The target was a peptidyl-prolyl cis-trans isomerase from a Chloroflexota bacterium: MDQDKAATVELDNGGSFTFTLHADKAPRTVDNFIAKATSGFYDGLSFHRVVPGFVAQGGDPKGTGTGGGSQPTELNDLPFDKGAVGVARGGDISVSNDAQWFVCTGDAPHLDGKYTNFGTITAGQDVVDRITVGTRIKSIGVA

The starting design was a 67-residue minibinder: MSKEEKEEKAYKRIKKPLLKEVDEYLKRKGIKLSKKEKEEIAYELRDIIEGEDKSMDEIVKKYLKEE

Co-folded model of the target and the binder:
């Protein structure tokens, strides 16, 4: 069957992490993420919200949590275990942010079925666990 | 383990950092709330990954007694 692509995120702190993109579970979200990553949209953007043991959230072009546009939410049955990658959204469950995403730094089963889950970390979870507010993305490669 | 038990375990792990986030927000806004109110806000935050600070504003408004 088709193999999922992976994203490798290089951080300004010298660390990197890699996650599988779940195109079969969140096809529009994955397409949008790949387009943004490969065009350099995320280059220089920060993780603006970090809650230790829960999530590291970033990708906002404004760096405040107020930026990004909209895309449809793609709910699926993937669990939000440690290392899951999801999409931020507001109060309308059907509409997600098209730029802001987060990585779980601990199990978050209370998010299951409520957010688009589009990725799973395969390498560098320790790097993600050490992300602090203001850590910047140098680049994201997709292969 | 039931879903509720898994969620309770997850919350026990993240409660302290969520409370810290609430305290920092309240300090920035100059708002004072009781310990109970802060814990209720932290509990609601466990279920919110928002694209802006709007969710915290909306949650905290529920606990403000002035209009």
């Amino acid at each position: 069957m088709d193999q999922d692509k992976a994203a490798t995120v290089e951080l300004d702190n010298g660390g990197s992490f890699t996650f599988t993109l779940h195109a079969d579970k969140a096809p529009r979200t994955v397409d949008n993420f790949i387009a943004k990553a490969t065009s350099g949209f995320y280059d220089g953007l920060s993780f603006h919200r970090v809650v230790p043991g829960f999530v590291a959230q970033g990708g906002d072009p404004k760096g405040t949590g107020t930026g990004g546009g909209s895309q449809p939410t793609e709910l699926n049955d993937l669990p939000f275990d440690k290392g899951a990658v999801g999409v931020a959204r507001g109060g309308d469950i059907s509409v997600s942010n098209d730029a802001q995403w987060f990585v779980c730094t601990g199990d978050a089963p209370h998010l299951d079925g409520k957010y688009t889950n589009f990725g799973t970390i395969t390498a560098g979870q320790d790097v993600v666990d050490r992300i602090t507010v203001g850590t910047r993305i140098k680049s994201i490669g997709v292969a | 383990m039931s879903k509720e038990e898994k969620e309770e375990k997850a919350y026990k792990r993240i409660k302290k950092p969520l409370l810290k986030e609430v305290d920092e927000y309240l300090k920035r806004k100059g708002i004072k709330l009781s310990k109970k109110e802060k814990e209720e806000i932290a509990y609601e935050l466990r279920d919110i990954i928002e694209g802006e600070d709007k969710s915290m504003d909306e949650i905290v408004k529920k606990y403000l007694k002035e209009e």

The site included a largely hydrophobic pocket lined by target F54, V55, A88, F102, L111 and Y115, with R49, Q57 and R89 nearby. The loop after the binder's second helix placed I49 in this pocket and made backbone hydrogen bonds around it. The binder's first helix ran from target P109 and H110, past F54, to V51 and P52. All structures and effects on binding described here were computed, and none was measured.

## Mutant 1: K6E+E7K+A10M

K6E+E7K+A10M ranked far lower than the starting design, the current lead at that point. All three original residues, on the first helix, had rested against target P109, and E7 also against H110. The mutant had no reliable pose, so the effect of the charge reversals could not be separated from that of the bulkier methionine.

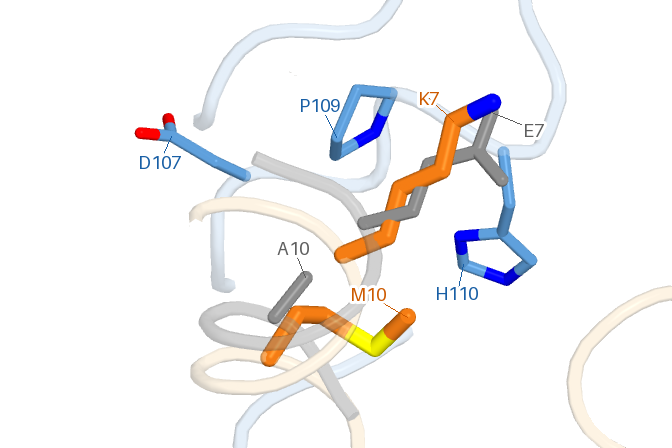
Binder A10M and E7K near target D107, P109 and H110, with old side chains in gray, new ones in orange and target residues in blue. Dashes in these pictures mark polar contacts in a single prediction; a bond that most other predictions lack is treated as absent in the text.

## Mutant 2: I14R+P17V+E21Q

With I14R+P17V+E21Q, predicted affinity fell steeply. Further along the first helix, I14 had packed against target F54, P17 had met V51 and P52, and E21 had formed a salt bridge with R49. Putting a charge beside an aromatic ring and neutralizing the salt bridge were both plausible costs, but no dependable complex emerged to show which mattered.

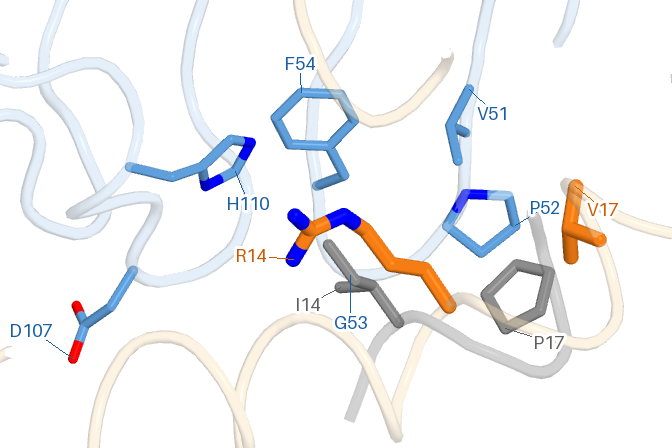
Binder I14R and P17V beside target V51, P52, G53 and F54.

## Mutant 3: A10I

A10I alone ranked lower. The isoleucine kept alanine's contact with target P109 and reached D107, but binder K3 lost its hydrogen bond to the P109 backbone, E7 came away from P109, and R13 from G106. The helix probably lay too close to the target here to accept a branched side chain without displacing its neighbors.

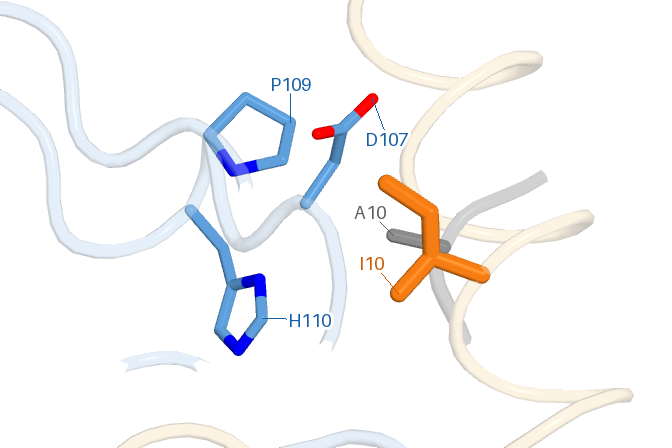
Binder A10I with target D107, P109 and H110.

## Mutant 4: E21F+E50M+G51I

Predicted affinity fell for E21F+E50M+G51I. F21 gave up the salt bridge with target R49 and found no stable partner. In the loop, M50 traded a backbone bond to target Q57 for one to R89 and lay against R89, N97 and Q100. I51 touched target R49 but lacked glycine's backbone bonds to T66 and Q100. The added hydrophobic contacts apparently did not repay the polar ones lost.

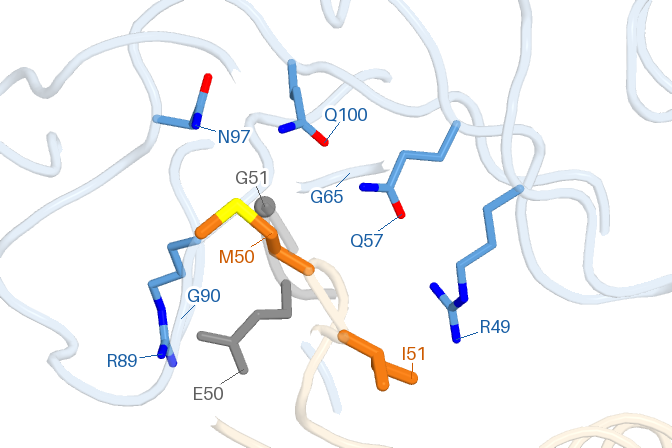
Binder E50M and G51I among target R49, Q57, R89, N97 and Q100.

## Mutant 5: P17I

P17I ranked below the current lead. Isoleucine touched target V51 and P52 just as proline had, yet binder L18 left V51, K3 lost its bond to P109, and D47 lost its salt bridge with K114, although the loop gained some other contacts. Such scattered changes suggested that proline helped shape the first helix and so position the binder.

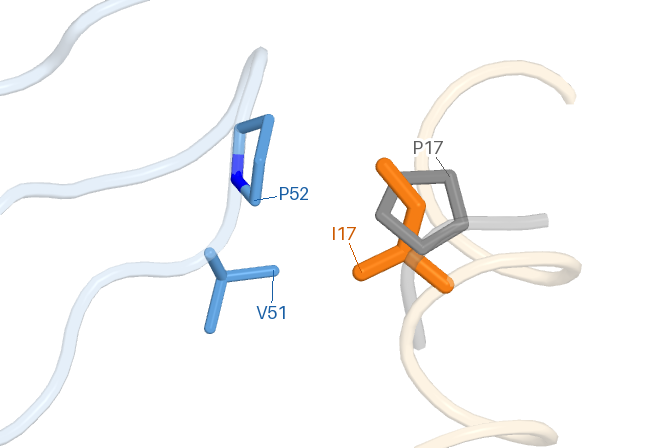
Binder P17I against target V51 and P52.

## Mutant 6: L18Y+I49L+E52Y

L18Y+I49L+E52Y brought a large fall in predicted affinity and could not be placed with confidence. Binder L18 had touched target V51, I49 had filled the pocket, and E52 had bonded through its backbone to G65. Leucine's different branching might have fitted the pocket poorly, but either bulky tyrosine could equally have been responsible.

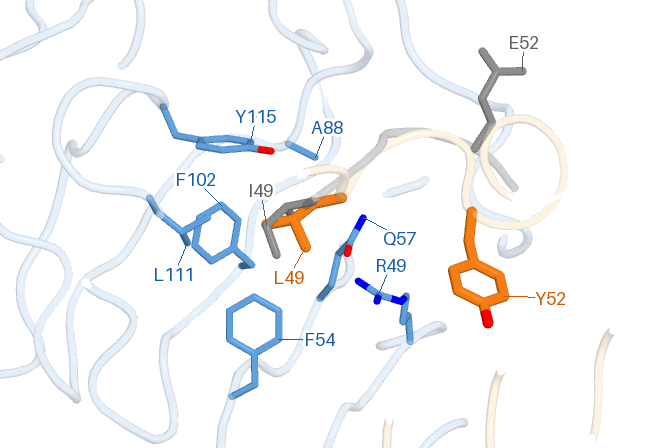
Binder I49L and E52Y, with target F54, A88, F102, L111 and Y115 among the residues drawn.

## Mutant 7: E50A

Predicted affinity rose with E50A, which became the current lead. This loop position had bonded to target Q57 through its backbone, and alanine preserved that bond. Binder I49 gained contact with Q57, while P17 moved off target V51. Removing a charged side chain with no steady partner may have let the loop settle more easily, though the contacts changed too little to establish this.

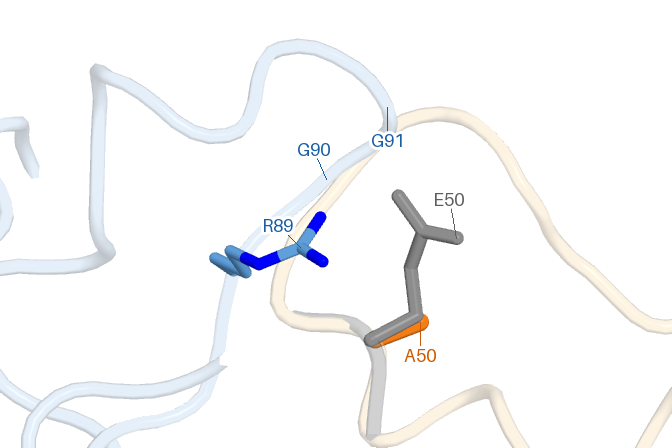
Binder E50A near target R89, G90 and G91.

## Mutant 8: I14Q

Made on the E50A background, I14Q ranked lower. Glutamine stayed against target F54, touched G53, and hydrogen-bonded to the backbones of G53 and D107. Binder R13 lost those same bonds, along with its contact with G106. The amide thus seemed merely to take over its neighbor's partners while offering F54 a less hydrophobic surface.

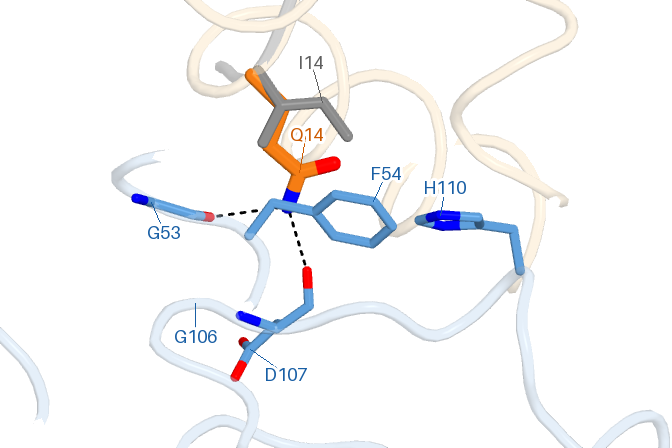
Binder I14Q with target G53, F54, G106 and D107.

## Mutant 9: L45M

L45M left predicted affinity essentially unchanged and was not kept. At the end of the second helix, leucine and methionine each only grazed target R49 and F54. A swap between similar hydrophobic side chains at the edge of the interface probably had little to alter.

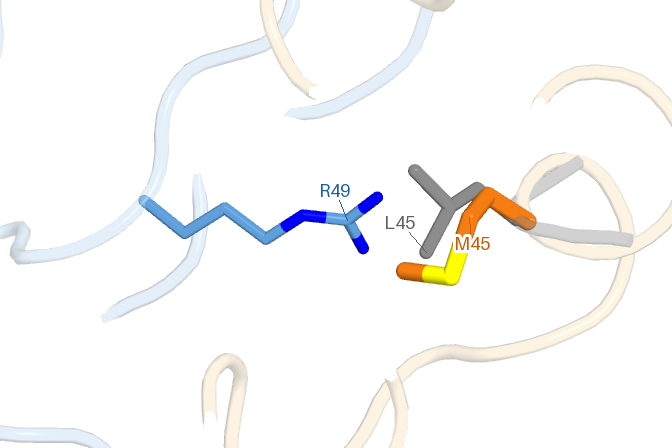
Binder L45M near target R49.

## Mutant 10: E7P+I14A+G51L

E7P+I14A+G51L ranked far lower, with no trustworthy pose. In the current lead, E7 lay against target P109 and H110, I14 covered F54, and the backbone of G51 now bonded to R89 and N97. Proline could have distorted the helix, alanine could have left F54 uncovered, and leucine could have restricted the loop. Their separate effects remained unknown.

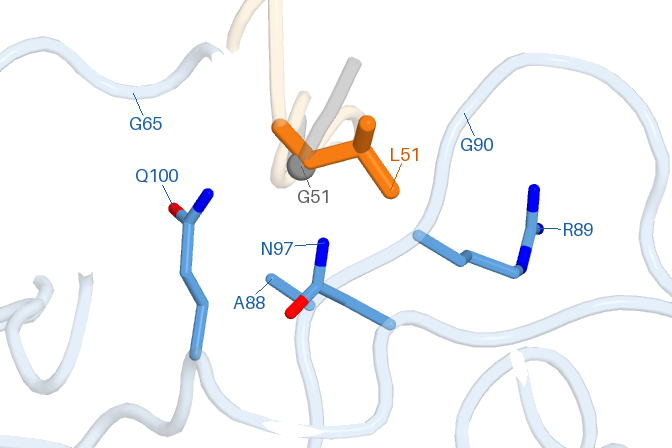
Binder G51L among target G65, A88, R89, G90, N97 and Q100.

## Mutant 11: E7I

E7I ranked about level with the current lead, which was retained. Isoleucine lay against target P109 and H110 as glutamate had, while binder K3 exchanged its hydrogen bond to P109 for packing against P109 and D112. Position 7 appeared to supply surface contact without needing a negative charge.

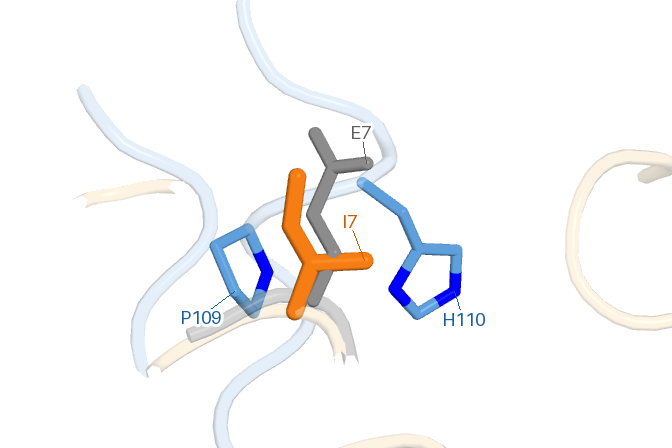
Binder E7I against target P109 and H110.

## Mutant 12: A10I

When A10I was repeated with E50A in place, predicted affinity again fell. Isoleucine added target D107 to its P109 contact, and binder K3, E7 and R13 lost the same interactions as before. New packing of binder P17 against target V51 and of E21 against R49 did not compensate. The repeat supported the inference that space at position 10 was tight.

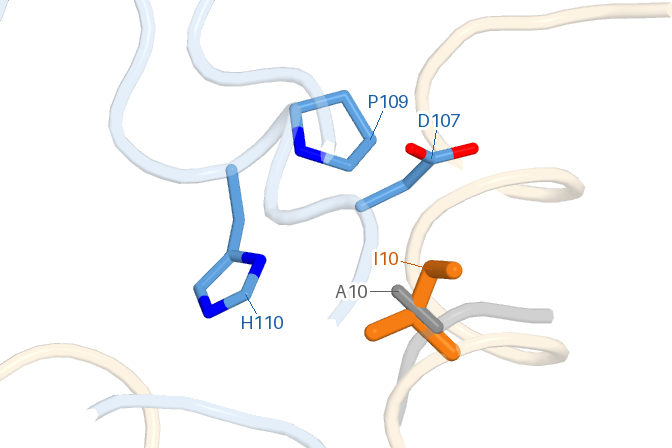
Binder A10I beside target D107, P109 and H110.

## Mutant 13: I14N

For I14N, predicted affinity fell sharply. Asparagine still touched target F54, and binder P17 regained V51, so the contacts alone did not explain the size of the loss. Together with I14Q, the result suggested that F54 was better matched by a hydrophobic side chain. Asparagine's shorter reach and weak preference for helices may have added to the cost.

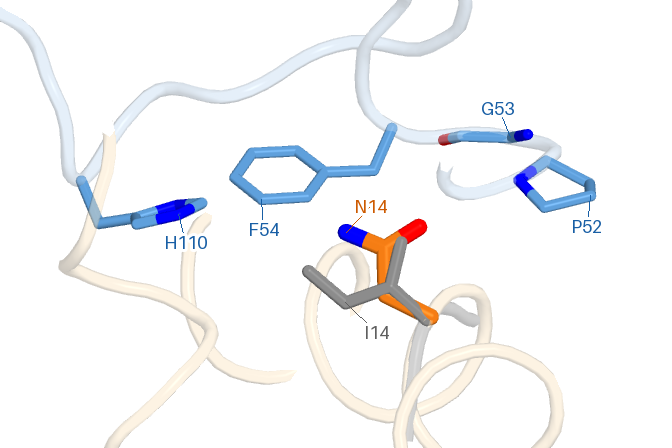
Binder I14N with target P52, G53, F54 and H110.

## Mutant 14: A10E+R46K+D47L

A10E+R46K+D47L ranked far below the current lead and gave no credible complex. Binder A10 had sat against target P109. R46, closing the second helix, had packed against H110 and bonded to it through the backbone, while D47 had paired with K114 and made a backbone bond to Y115. A larger, charged residue at position 10 was one likely cost, but the other substitutions could not be excluded.

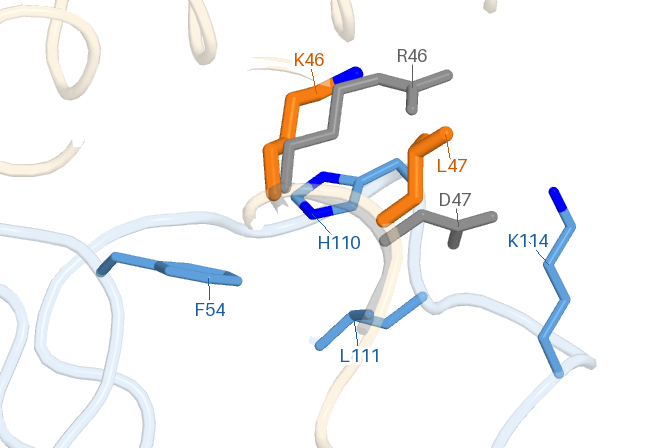
Binder R46K and D47L near target F54, H110, L111 and K114.

## Mutant 15: E40K+D47Y+I49S

With E40K+D47Y+I49S, predicted affinity rose greatly, and this mutant became the current lead. Position 40, on the second helix, had no lasting target contact before or after. Y47 gave up aspartate's salt bridge with target K114, packed against Y115, and took over the backbone bond to R49 previously made by binder I48. S49 lost isoleucine's pocket contacts and instead bonded through its backbone to target Q57.

The pocket stayed filled because the loop slipped by one residue. Binder I48 moved in and inherited the backbone bonds to target R89 and Y115, while L45 gained a backbone bond to R49. The new register may have seated the loop better, with an aromatic neighbor for Y115 and a small polar residue beside Q57. No single substitution could be credited.

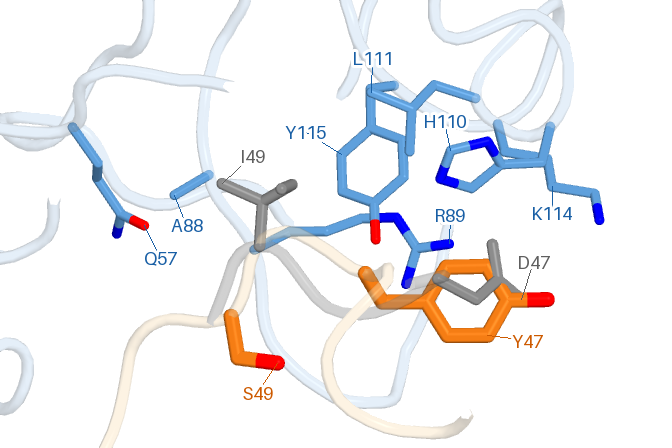
Binder I49S and D47Y among target Q57, A88, R89, L111, K114 and Y115.

## Mutant 16: E21Q+I48K+K54H

E21Q+I48K+K54H ranked much lower than the new lead, and its pose was unresolved. Binder I48 had occupied the pocket, E21 had paired with target R49, and K54, in the loop, had touched G90. Burying a lysine among hydrophobic residues was chemically the most obvious penalty, although the mutant did not isolate it.

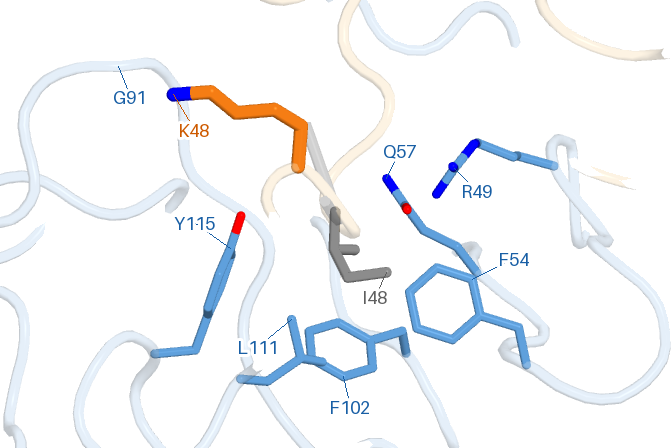
Binder I48K with target R49, F54, Q57, F102, L111 and Y115.

## Mutant 17: K3E+L45Y+I48M

Predicted affinity dropped a long way with K3E+L45Y+I48M. Binder K3 had only brushed target P109 and D112, and E3 put a negative charge close to that aspartate. Y45 packed against target R49 but lost leucine's backbone bond to it. M48 kept most pocket contacts but missed A88. Binder L18 also left target F54, and K54 left G90. Charge repulsion and a poorer fit could both have contributed.

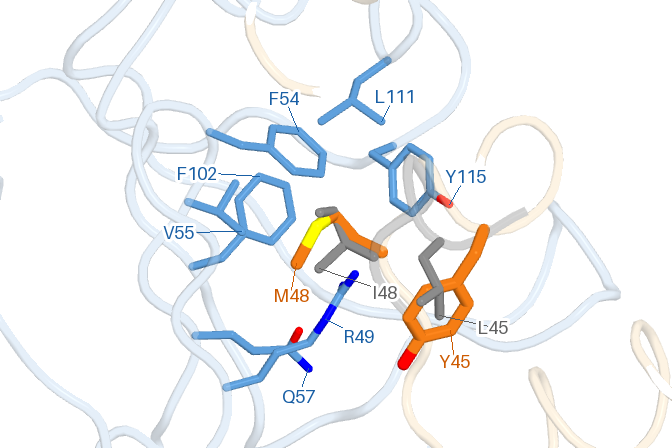
Binder I48M and L45Y with target R49, F54, V55, F102, L111 and Y115.

## Mutant 18: P17V

P17V ranked lower. Valine packed against target V51 and P52, which proline scarcely reached in the current lead, and binder Y47 gained a hydrogen bond to K114. However, binder L18 lost target F54. As with P17I, a branched replacement cost the adjacent leucine a contact, again suggesting that proline mattered for the shape of the helix.

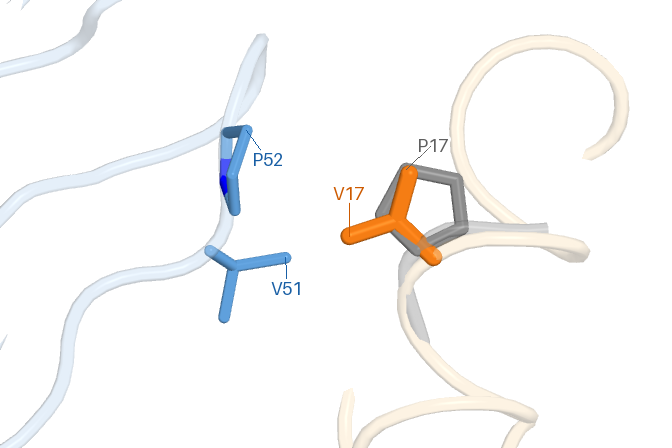
Binder P17V beside target V51 and P52.

## The resulting design

The best design was mutant 15, carrying E40K+D47Y+I49S+E50A. It ranked far higher than the start and had a confidently predicted interface: MSKEEKEEKAYKRIKKPLLKEVDEYLKRKGIKLSKKEKEKIAYELRYISAGEDKSMDEIVKKYLKEE

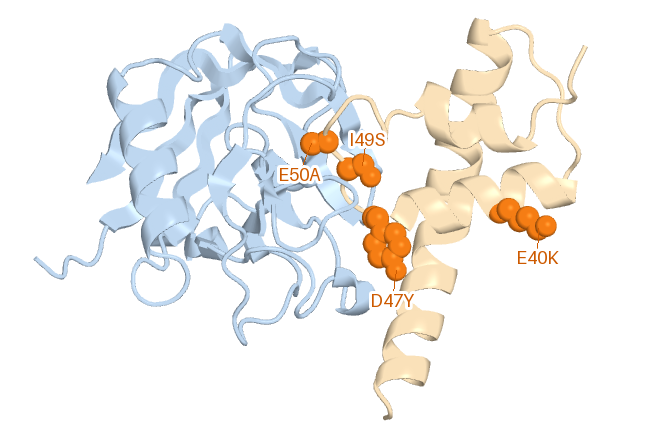
The whole final complex, with the target in pale blue, the binder in pale orange and the side chains that differ from the start as orange spheres.

## What the predictions favored

The predictions favored an isoleucine in the pocket formed by target F54, V55, A88, F102, L111 and Y115, best supplied from binder position 48. Around it, Y47 lay against target Y115, and the small residues S49, A50 and G51 made backbone bonds to Q57, R89 and G65, respectively. Mutants that put leucine, methionine or lysine in place of the pocket isoleucine, or enlarged G51, all ranked lower, though each carried other substitutions.

On the first helix, the clearest preferences were a small alanine at position 10 against target P109, a hydrophobic isoleucine at 14 against F54, and proline at 17. The best design also kept R13 bonded to the target's G53 and D107 backbones, L18 against V51 and F54, E21 paired with R49, and, on the second helix, R46 against H110. Position 7 tolerated isoleucine and position 45 methionine, without gain.

The predictions argued against bulk at position 10, amides at 14, branched replacements for P17 and, less certainly, an acidic residue near target D112. A new contact was of little use when it cost a neighboring residue its own.